# Substitutions in a minibinder against a Crp/Fnr family regulator

The target was a Crp/Fnr family transcriptional regulator from Rhodocyclales.

Target sequence: MNATTGHISPVMLRQISFFRALSDEDLERVVRHTRELRATKGQVLFNRGDPAQGFHFVVEGQIKLAISSPNGNEKVVEVIHPMQTFGEAVMLLGRPYPVFAQAVLDTRLLHIGQGIVSDLIDQDPMFAKKLLAGMAIRLHGLIQDVETYSLRSSTQRVIGYLLQSCGDENIEVPIEFDLPTSKQTIASRLNLTPETLSRIFAELGQAGLIHVHGKHVKLLDPQRLADYQG

Starting binder sequence: SRAAQIRAIVEIIAAFFEIAFGMIIQILLGAPDPPKELRKLKRFAKESVELLEELWDSDLSPEQMRERAREHNEKHS

Predicted starting complex, target first:
Amino acid sequence: MNATTGHISPVMLRQISFFRALSDEDLERVVRHTRELRATKGQVLFNRGDPAQGFHFVVEGQIKLAISSPNGNEKVVEVIHPMQTFGEAVMLLGRPYPVFAQAVLDTRLLHIGQGIVSDLIDQDPMFAKKLLAGMAIRLHGLIQDVETYSLRSSTQRVIGYLLQSCGDENIEVPIEFDLPTSKQTIASRLNLTPETLSRIFAELGQAGLIHVHGKHVKLLDPQRLADYQG
Amino acid sequence: SRAAQIRAIVEIIAAFFEIAFGMIIQILLGAPDPPKELRKLKRFAKESVELLEELWDSDLSPEQMRERAREHNEKHS
């Protein structure tokens, strides 16, 4: 990870919601505890178990927070976009990171040290209130993201399987074909339970995208199916 | 003091985050009933925000706040 000590402007730090209302003097204090970091695509910022000595703010690029499953598969907990922070909670608790962080794109970040945050919490009740409000909003967003990633990932695997099974040159709608094997085998290949596969088929059917009867499948609107977000 | 109250509240929301992350990790690693676990997580988050708002406006001591948080966390475990 490439860290630089380039100039950090107070204007940039005011983009962080709980810093926005700080006096210029207090913001200059934050500047002195802030470092700029750069990560190239694919670079790991920190690993699970590493100590947290501050929190991060994404200026440009994208970070994923993820865990490795026992099978070696990655499970994404959160995707951090520009103008968002991460790592506040573990920093405040003095806990090691429960996830790893990896740049999805070339990413520019700020790292704000825990000491100045601790001082501001003790000295400025309005700062503390804004931090709390931001963390509460973030908690809600995190839950929404998990719902999206869990269901969307499974649904996207099924959609991809269906579109691959019918071939690329079919232009006649509805596209009809037979599944090449049992639903149980398909579920296994897609790392799903048969029950989950059946639920996804039902969801896509209810959305008017497919029709399934036994092994026979109709893709009623392949373009909408390909674009379906769940 | 008010500073001590605020410090306790900040630590309490951070602990709520830690618990929620644990629940999320369980869902992602293959909890037996993901929709049920997601409903539990949503309830925990909603009630956590409500408790934080209550604590912010309360006259409770830091120790009392931590006890309220402990009871809350146990209720959702």
């Amino acid at each position: 990870m490439n860290a630089t000590t380039g100039h950090i402007s107070p204007v940039m730090l005011r983009q962080i919601s709980f810093f926005r209302a700080l006096s210029d003097e207090d913001l200059e204090r934050v500047v002195r505890h802030t470092r700029e970091l750069r990560a190239t695509k694919g670079q790991v910022l920190f690993n699970r178990g590493d100590p947290a000595q501050g929190f991060h703010f994404v200026v440009e690029g994208q970070i994923k927070l993820a865990i490795s499953s026992p099978n070696g598969n990655e499970k994404v907990v959160e995707v951090i976009h520009p103008m968002q922070t991460f790592g506040e909670a573990v920093m405040l608790l003095g806990r090691p990171y429960p996830v790893f962080a990896q740049a999805v794109l070339d990413t520019r970040l700020l790292h704000i040290g825990q000491g100045i945050v601790s001082d501001l919490i003790d000295q400025d009740p309005m700062f503390a209130k804004k931090l709390l409000a931001g963390m509460a909003i973030r908690l809600h967003g995190l839950i929404q993201d998990v719902e999206t990633y869990s269901l969307r990932s499974s649904t996207q695997r099924v959609i991809g399987y269906l579109l691959q099974s019918c071939g690329d040159e079919n232009i006649e709608v509805p596209i009809e074909f037979d599944l090449p094997t049992s639903k149980q085998t398909i579920a296994s290949r897609l790392n799903l339970t048969p029950e989950t596969l059946s639920r996804i088929f039902a969801e896509l059917g209810q959305a008017g995208l497919i029709h399934v009867h036994g092994k026979h499948v109709k893709l009623l609107d392949p373009q909408r199916l390909a674009d379906y977000q769940g | 003091s008010r500073a001590a109250q605020i410090r306790a509240i900040v630590e309490i929301i951070a602990a709520f985050f830690e618990i929620a992350f644990g629940m999320i990790i369980q869902i992602l690693l293959g909890a037996p009933d993901p929709p049920k676990e997601l409903r539990k997580l949503k309830r925990f988050a909603k009630e956590s925000v409500e408790l934080l708002e209550e604590l912010w406006d309360s006259d409770l001591s830091p120790e009392q706040m931590r006890e309220r948080a402990r009871e809350h966390n146990e209720k959702h475990s």

All structures and effects on binding described here were computed predictions, not laboratory measurements.

## Round 1: L38E and L41E

Together, L38E and L41E in the binder's second helix greatly reduced predicted binding. Leu38 had rested against target Glu147, and Leu41 against target Ile143. Glu38 found no stable partner, while Glu41 lay against target Val146. Placing two carboxylates near hydrophobic and acidic side chains was probably costly, despite new contacts elsewhere, though neither substitution was tested alone. The starting design remained the current lead.

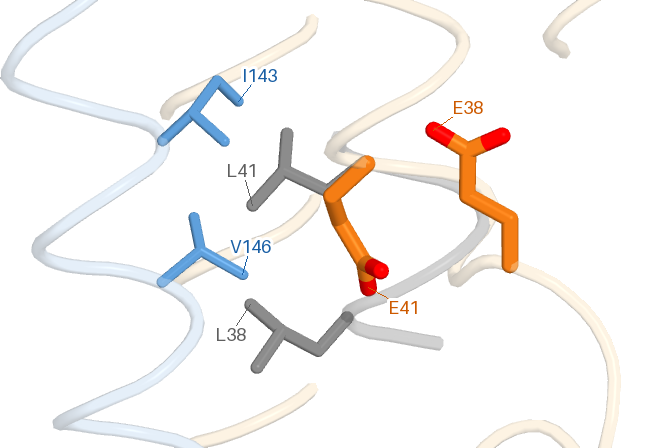
L38E and L41E near target Ile143 and Val146, with the old binder laid onto the new pose, old side chains gray, new ones orange and target residues blue. Here and below, any dashes link polar atoms that lie close in one sampled model; the discussion ignores those that don't recur across predictions.

## Round 2: I25T

I25T, in the first helix, left predicted binding essentially unchanged. Threonine met target Ile67 as isoleucine had, suggesting that a smaller branched side chain sufficed, although binder Phe21 lost contact with target Leu142. The substitution was not kept.

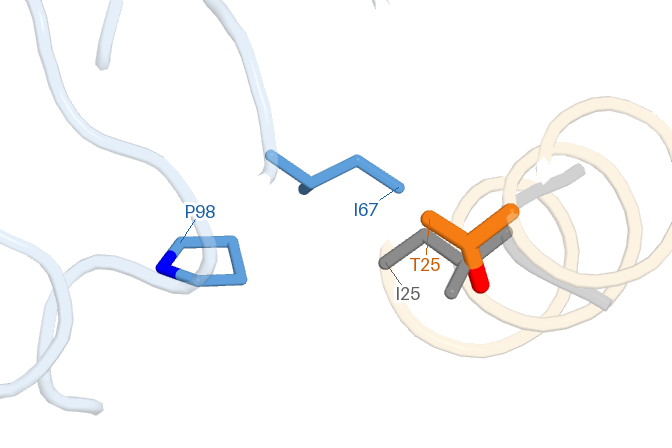
I25T beside target Ile67 and Pro98.

## Round 3: I24W

Predicted binding was about the same with I24W in the first helix. Tryptophan preserved the contacts with target Leu142 and Val146, reached Tyr149 and formed a hydrogen bond to the Val77 backbone. Among other shifts, binder Glu18 lost its salt bridge to target Arg95, so gains and losses may have cancelled. The current lead stood.

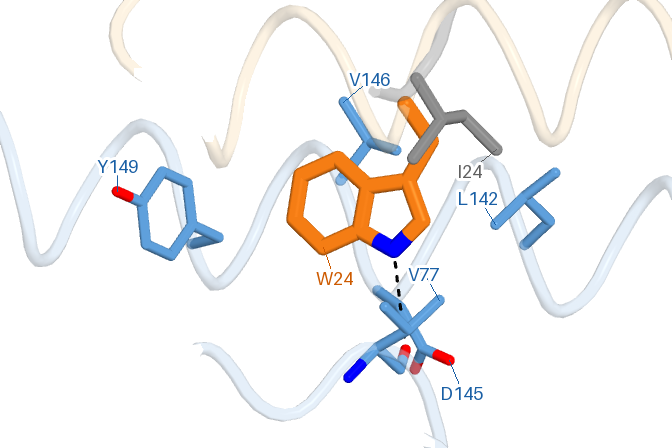
I24W among target Val77, Leu142, Val146 and Tyr149.

## Round 4: E18M

E18M, in the first helix, improved predicted binding. Glutamate had touched target Leu93 and paired with Arg95. Methionine gave up that salt bridge and settled among target Ala89, Val90, Leu93 and Pro98. A flexible nonpolar chain apparently suited this hydrophobic patch better than a charge did. This variant became the current lead.

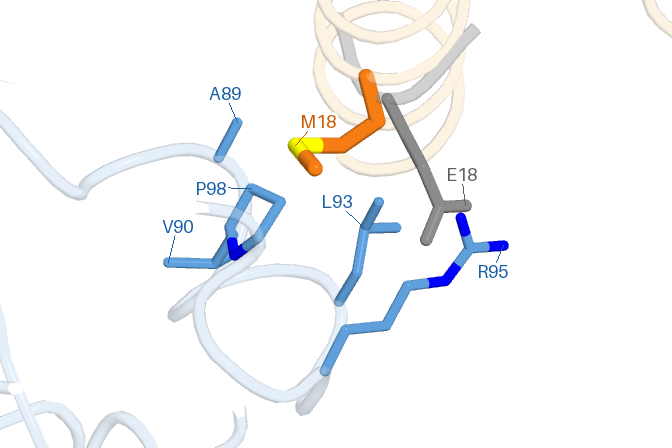
E18M with target Ala89, Val90, Leu93, Arg95 and Pro98.

## Round 5: F21L

With F21L in the first helix, predicted binding was effectively unchanged. The ring had lain against target Val77, Pro98, Val99 and Leu142, whereas leucine only grazed Val77 and Pro98. The contacts did not explain why this loss was tolerated. Phe21 was retained.

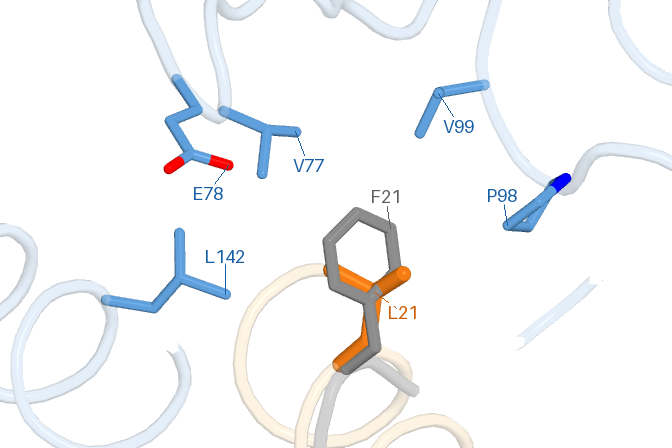
F21L near target Val77, Pro98, Val99 and Leu142.

## Round 6: V49F

The second-helix substitution V49F improved predicted binding. Valine had made no consistent contact with the target, but phenylalanine reached its Ala136 and Leu139. Binder Ala15 also met target Leu93. The larger side chain probably covered hydrophobic surface beyond valine's reach. V49F joined E18M in the current lead.

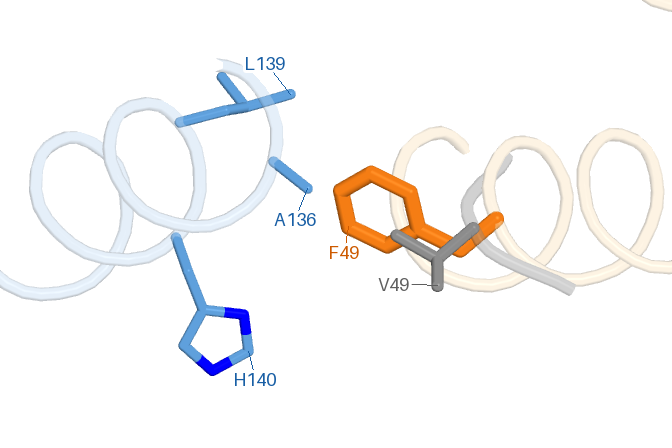
V49F beside target Ala136, Leu139 and His140.

## Round 7: P35E

P35E, at the start of the second helix, made no appreciable difference to predicted binding. Both proline and glutamate only brushed target Leu151, suggesting that little depended on this side chain. The current lead kept its proline.

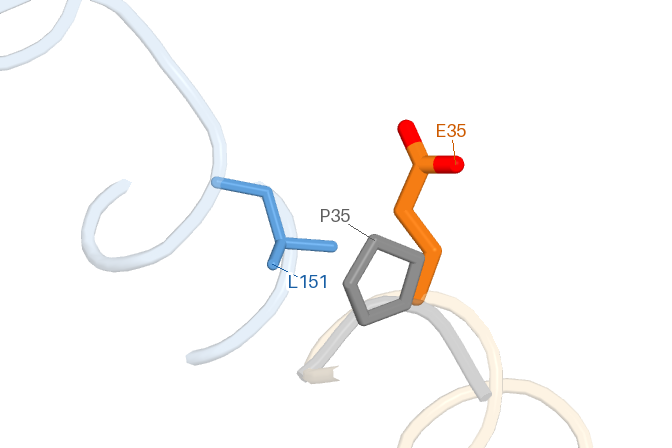
P35E next to target Leu151.

## Round 8: L38F

Predicted binding was reduced by L38F in the second helix. In the current lead, Leu38 lay against target Glu147 and Leu151. Phenylalanine exchanged the Leu151 contact for one with target Val146, which binder Ile27 ceased to touch. The ring may have disturbed neighboring packing, so hydrophobicity alone seemed insufficient here. Leu38 stayed.

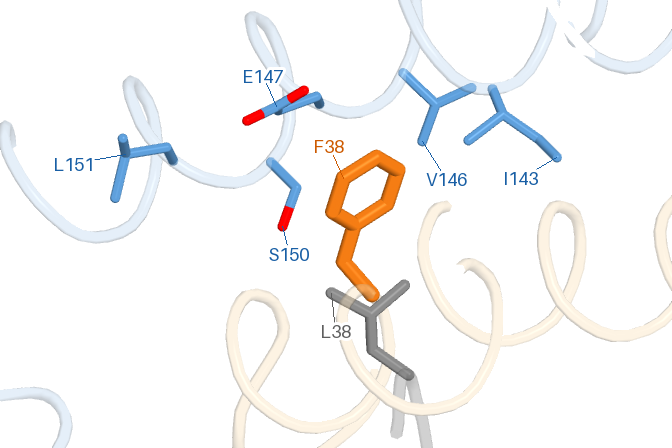
L38F among target Val146, Glu147 and Leu151.

## Round 9: K42Y

K42Y, a turn further along the second helix, sharply reduced predicted binding. Lysine had leaned on target Ile143 while forming a salt bridge with Glu147. Tyrosine kept the Ile143 contact but offered Glu147 only a hydrogen bond. Its neutral hydroxyl was probably a poor replacement for the positive charge, and the substitution was dropped.

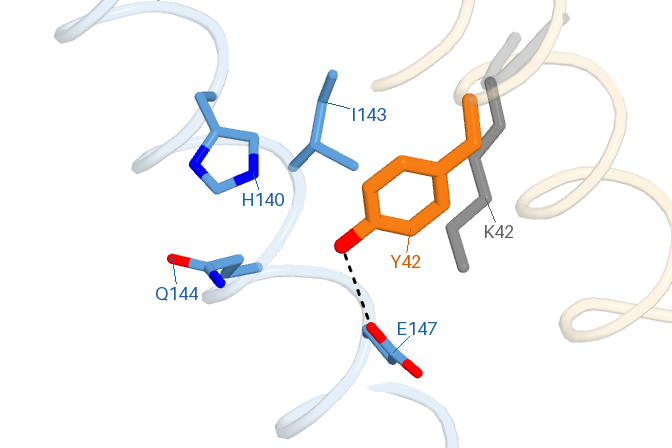
K42Y near target Ile143 and Glu147.

## Round 10: V10L

In the first helix, V10L reduced predicted binding. Valine had fitted among target Leu92, Ile121 and Leu132. Leucine kept the latter two and added target Ala128 and Leu131, but lost Leu92, while binder Ala20 parted from target Leu139. The longer side chain may have shifted how the helix sat. Val10 was kept.

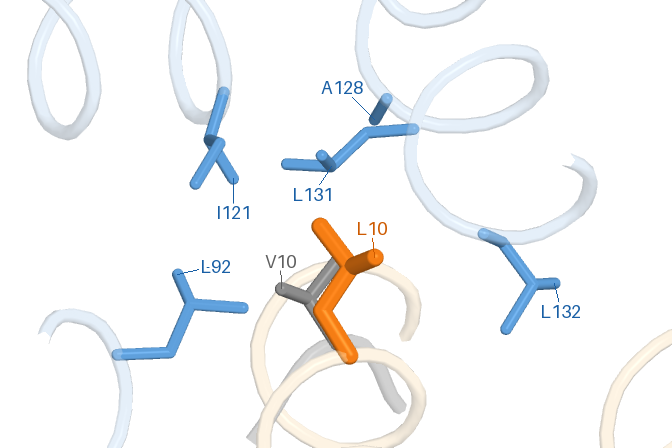
V10L with target Leu92, Ile121, Ala128, Leu131 and Leu132.

## Round 11: R7L

Predicted binding fell with R7L, early in the first helix. Arginine had formed hydrogen bonds to the backbone and side chain of target Ser118, plus a salt bridge with Asp122. Leucine merely skimmed target Ile121 and Asp122. The likely cost was a polar anchor lost with little packing in return, and the current lead stayed as it was.

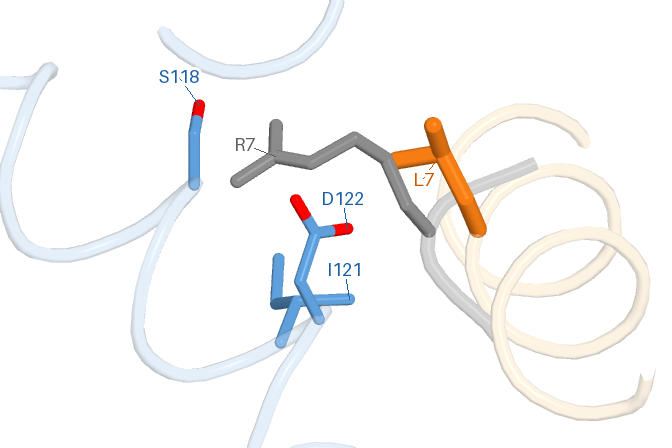
R7L beside target Ser118, Ile121 and Asp122.

## Round 12: A14L

A14L, midway along the first helix, reduced predicted binding. Leucine retained alanine's contacts with target Ala89, Leu92 and Leu93 and added Met135. However, binder Val10, Ile13 and Ala15 lost their respective contacts with target Leu92, Met135 and Leu93. The extra bulk plausibly propped the helix away from the surface. Alanine was retained.

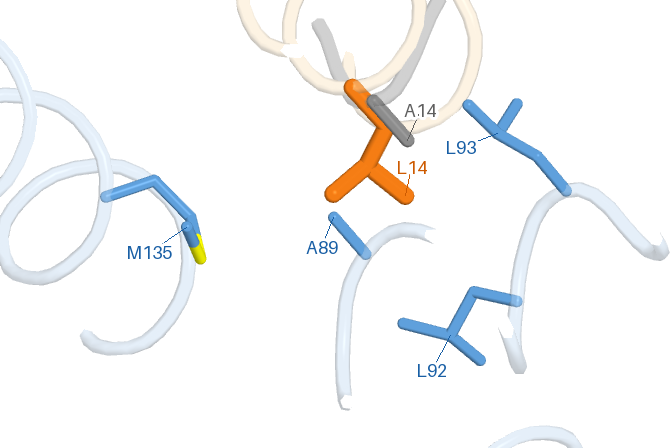
A14L among target Ala89, Leu92, Leu93 and Met135.

## Round 13: I24M

The first-helix substitution I24M reduced predicted binding. Methionine touched target Leu142 and Val146, as isoleucine had, and also reached Val77, while binder Leu38 gained target Val146. These contacts offered no explanation, and size alone was an unlikely cause because tryptophan had been tolerated in the starting design. Ile24 remained.

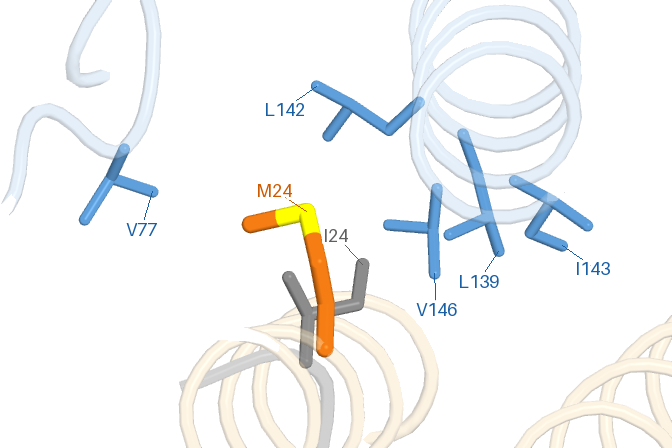
I24M near target Val77, Leu142 and Val146.

## Round 14: K42R

With K42R in the second helix, predicted binding was reduced. Arginine preserved the salt bridge to target Glu147 but lost lysine's contact with target Ile143. Taken with K42Y, this suggested that both charge and packing mattered, and only lysine had supplied both. It stayed in the current lead.

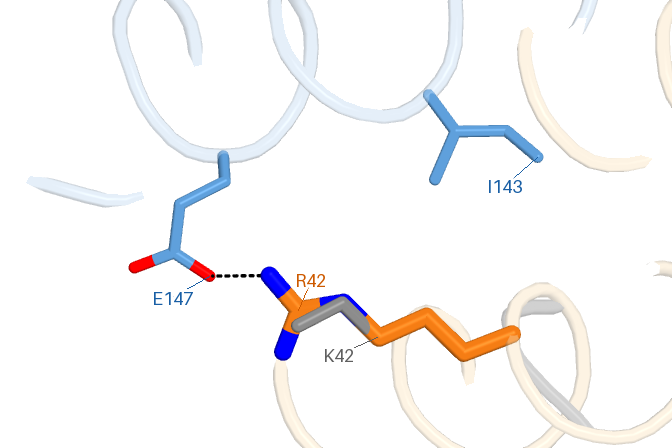
K42R beside target Ile143 and Glu147.

## Round 15: F17V and L29I

Combining F17V and L29I in the first helix reduced predicted binding. Phe17 had spanned target Ala89, Met135, Arg138 and Leu139, of which valine reached only Ala89. At binder position 29, isoleucine kept target Ile67 but lost Ser69. Removing the ring may have left a hollow, although the two effects could not be separated. Neither substitution was carried forward.

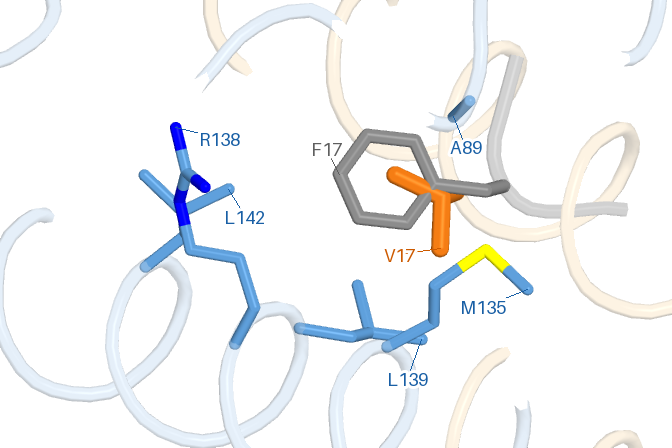
F17V with target Ala89, Met135, Arg138 and Leu139.

## Round 16: I13G and A45E

I13G in the first helix and A45E in the second together improved predicted binding. Ile13 had rested on target Leu132 and Met135, which glycine scarcely reached. Ala45 had only grazed target Ile143, whereas glutamate lay against Ile143 and His140 and formed a hydrogen bond to the histidine. Binder Val10 also gained target Ala128, and binder Ala14 gained target Met135.

The new hydrogen bond, a closer fit of the first helix, or both could have contributed, but neither substitution was tested alone. Both entered the current lead.

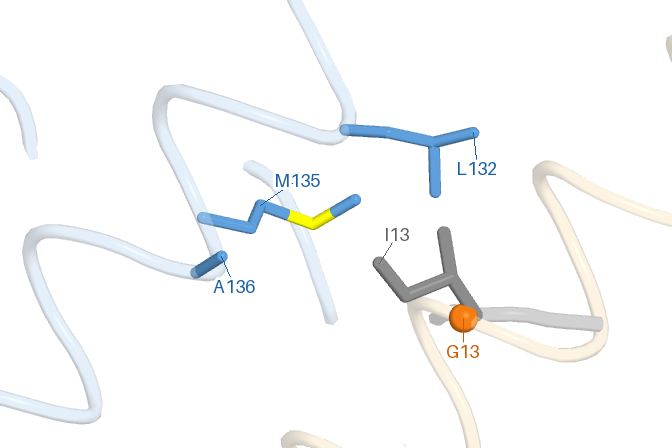
I13G near target Leu132, Met135 and Ala136.

## Round 17: R39M

R39M, in the second helix, left predicted binding roughly unchanged. Arginine had formed a hydrogen bond to target Thr196 while lying against the similarly charged target Arg199. Methionine made no lasting contact, and binder Asp33 in the loop lost its hydrogen bonds to target Thr193 and Thr196. Relief of charge repulsion may have offset those losses. The substitution was not adopted.

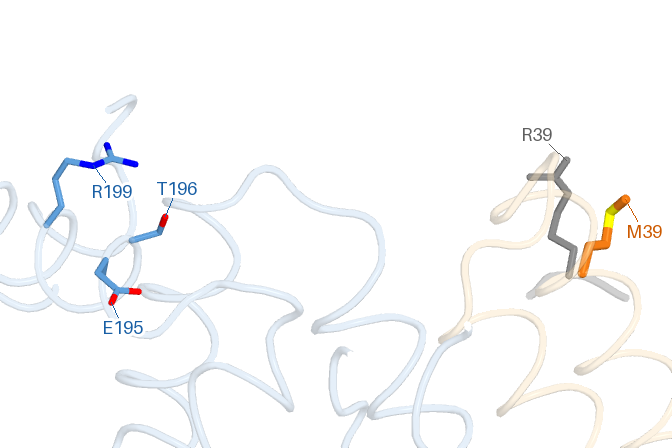
R39M beside target Glu195, Thr196 and Arg199.

## The final design

The best design came from round 16 and carried I13G, E18M, A45E and V49F. Its predicted binding was greatly improved over the start, and its interface was modelled with confidence.

Final binder sequence: SRAAQIRAIVEIGAAFFMIAFGMIIQILLGAPDPPKELRKLKRFEKESFELLEELWDSDLSPEQMRERAREHNEKHS

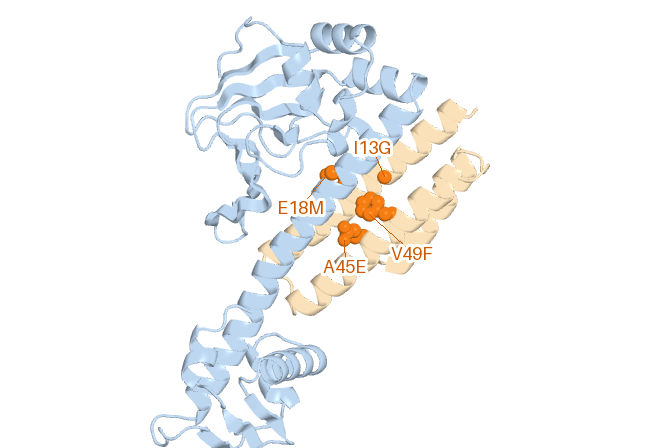
The final complex, with the target pale blue, the binder pale orange and side chains that differ from the start shown as orange spheres.

## What the predictions favored

On the binder's first helix, the predictions favored a hydrophobic face with closely matched side-chain sizes. Compact Val10 and Ala14 sat near target Leu92, Met18 covered the patch around target Val90, and Phe17, changed only in a pair, reached target Met135 and Leu139. Binder Arg7 supplied a polar anchor at target Ser118 and Asp122. Binder positions 21 and 25 tolerated smaller residues, while position 24 accepted tryptophan but fared worse with methionine.

On the second helix, they favored leucine at 38, lysine at 42 to engage both target Ile143 and Glu147, and phenylalanine at 49 to reach target Ala136 and Leu139. Binder Glu45, facing target His140, was favored in combination with Gly13.

The changes to avoid, by these predictions, were extra bulk at binder positions 10, 14 and 38, loss of the positive charge at 7 or 42, arginine at 42, paired glutamates at 38 and 41, and F17V combined with L29I.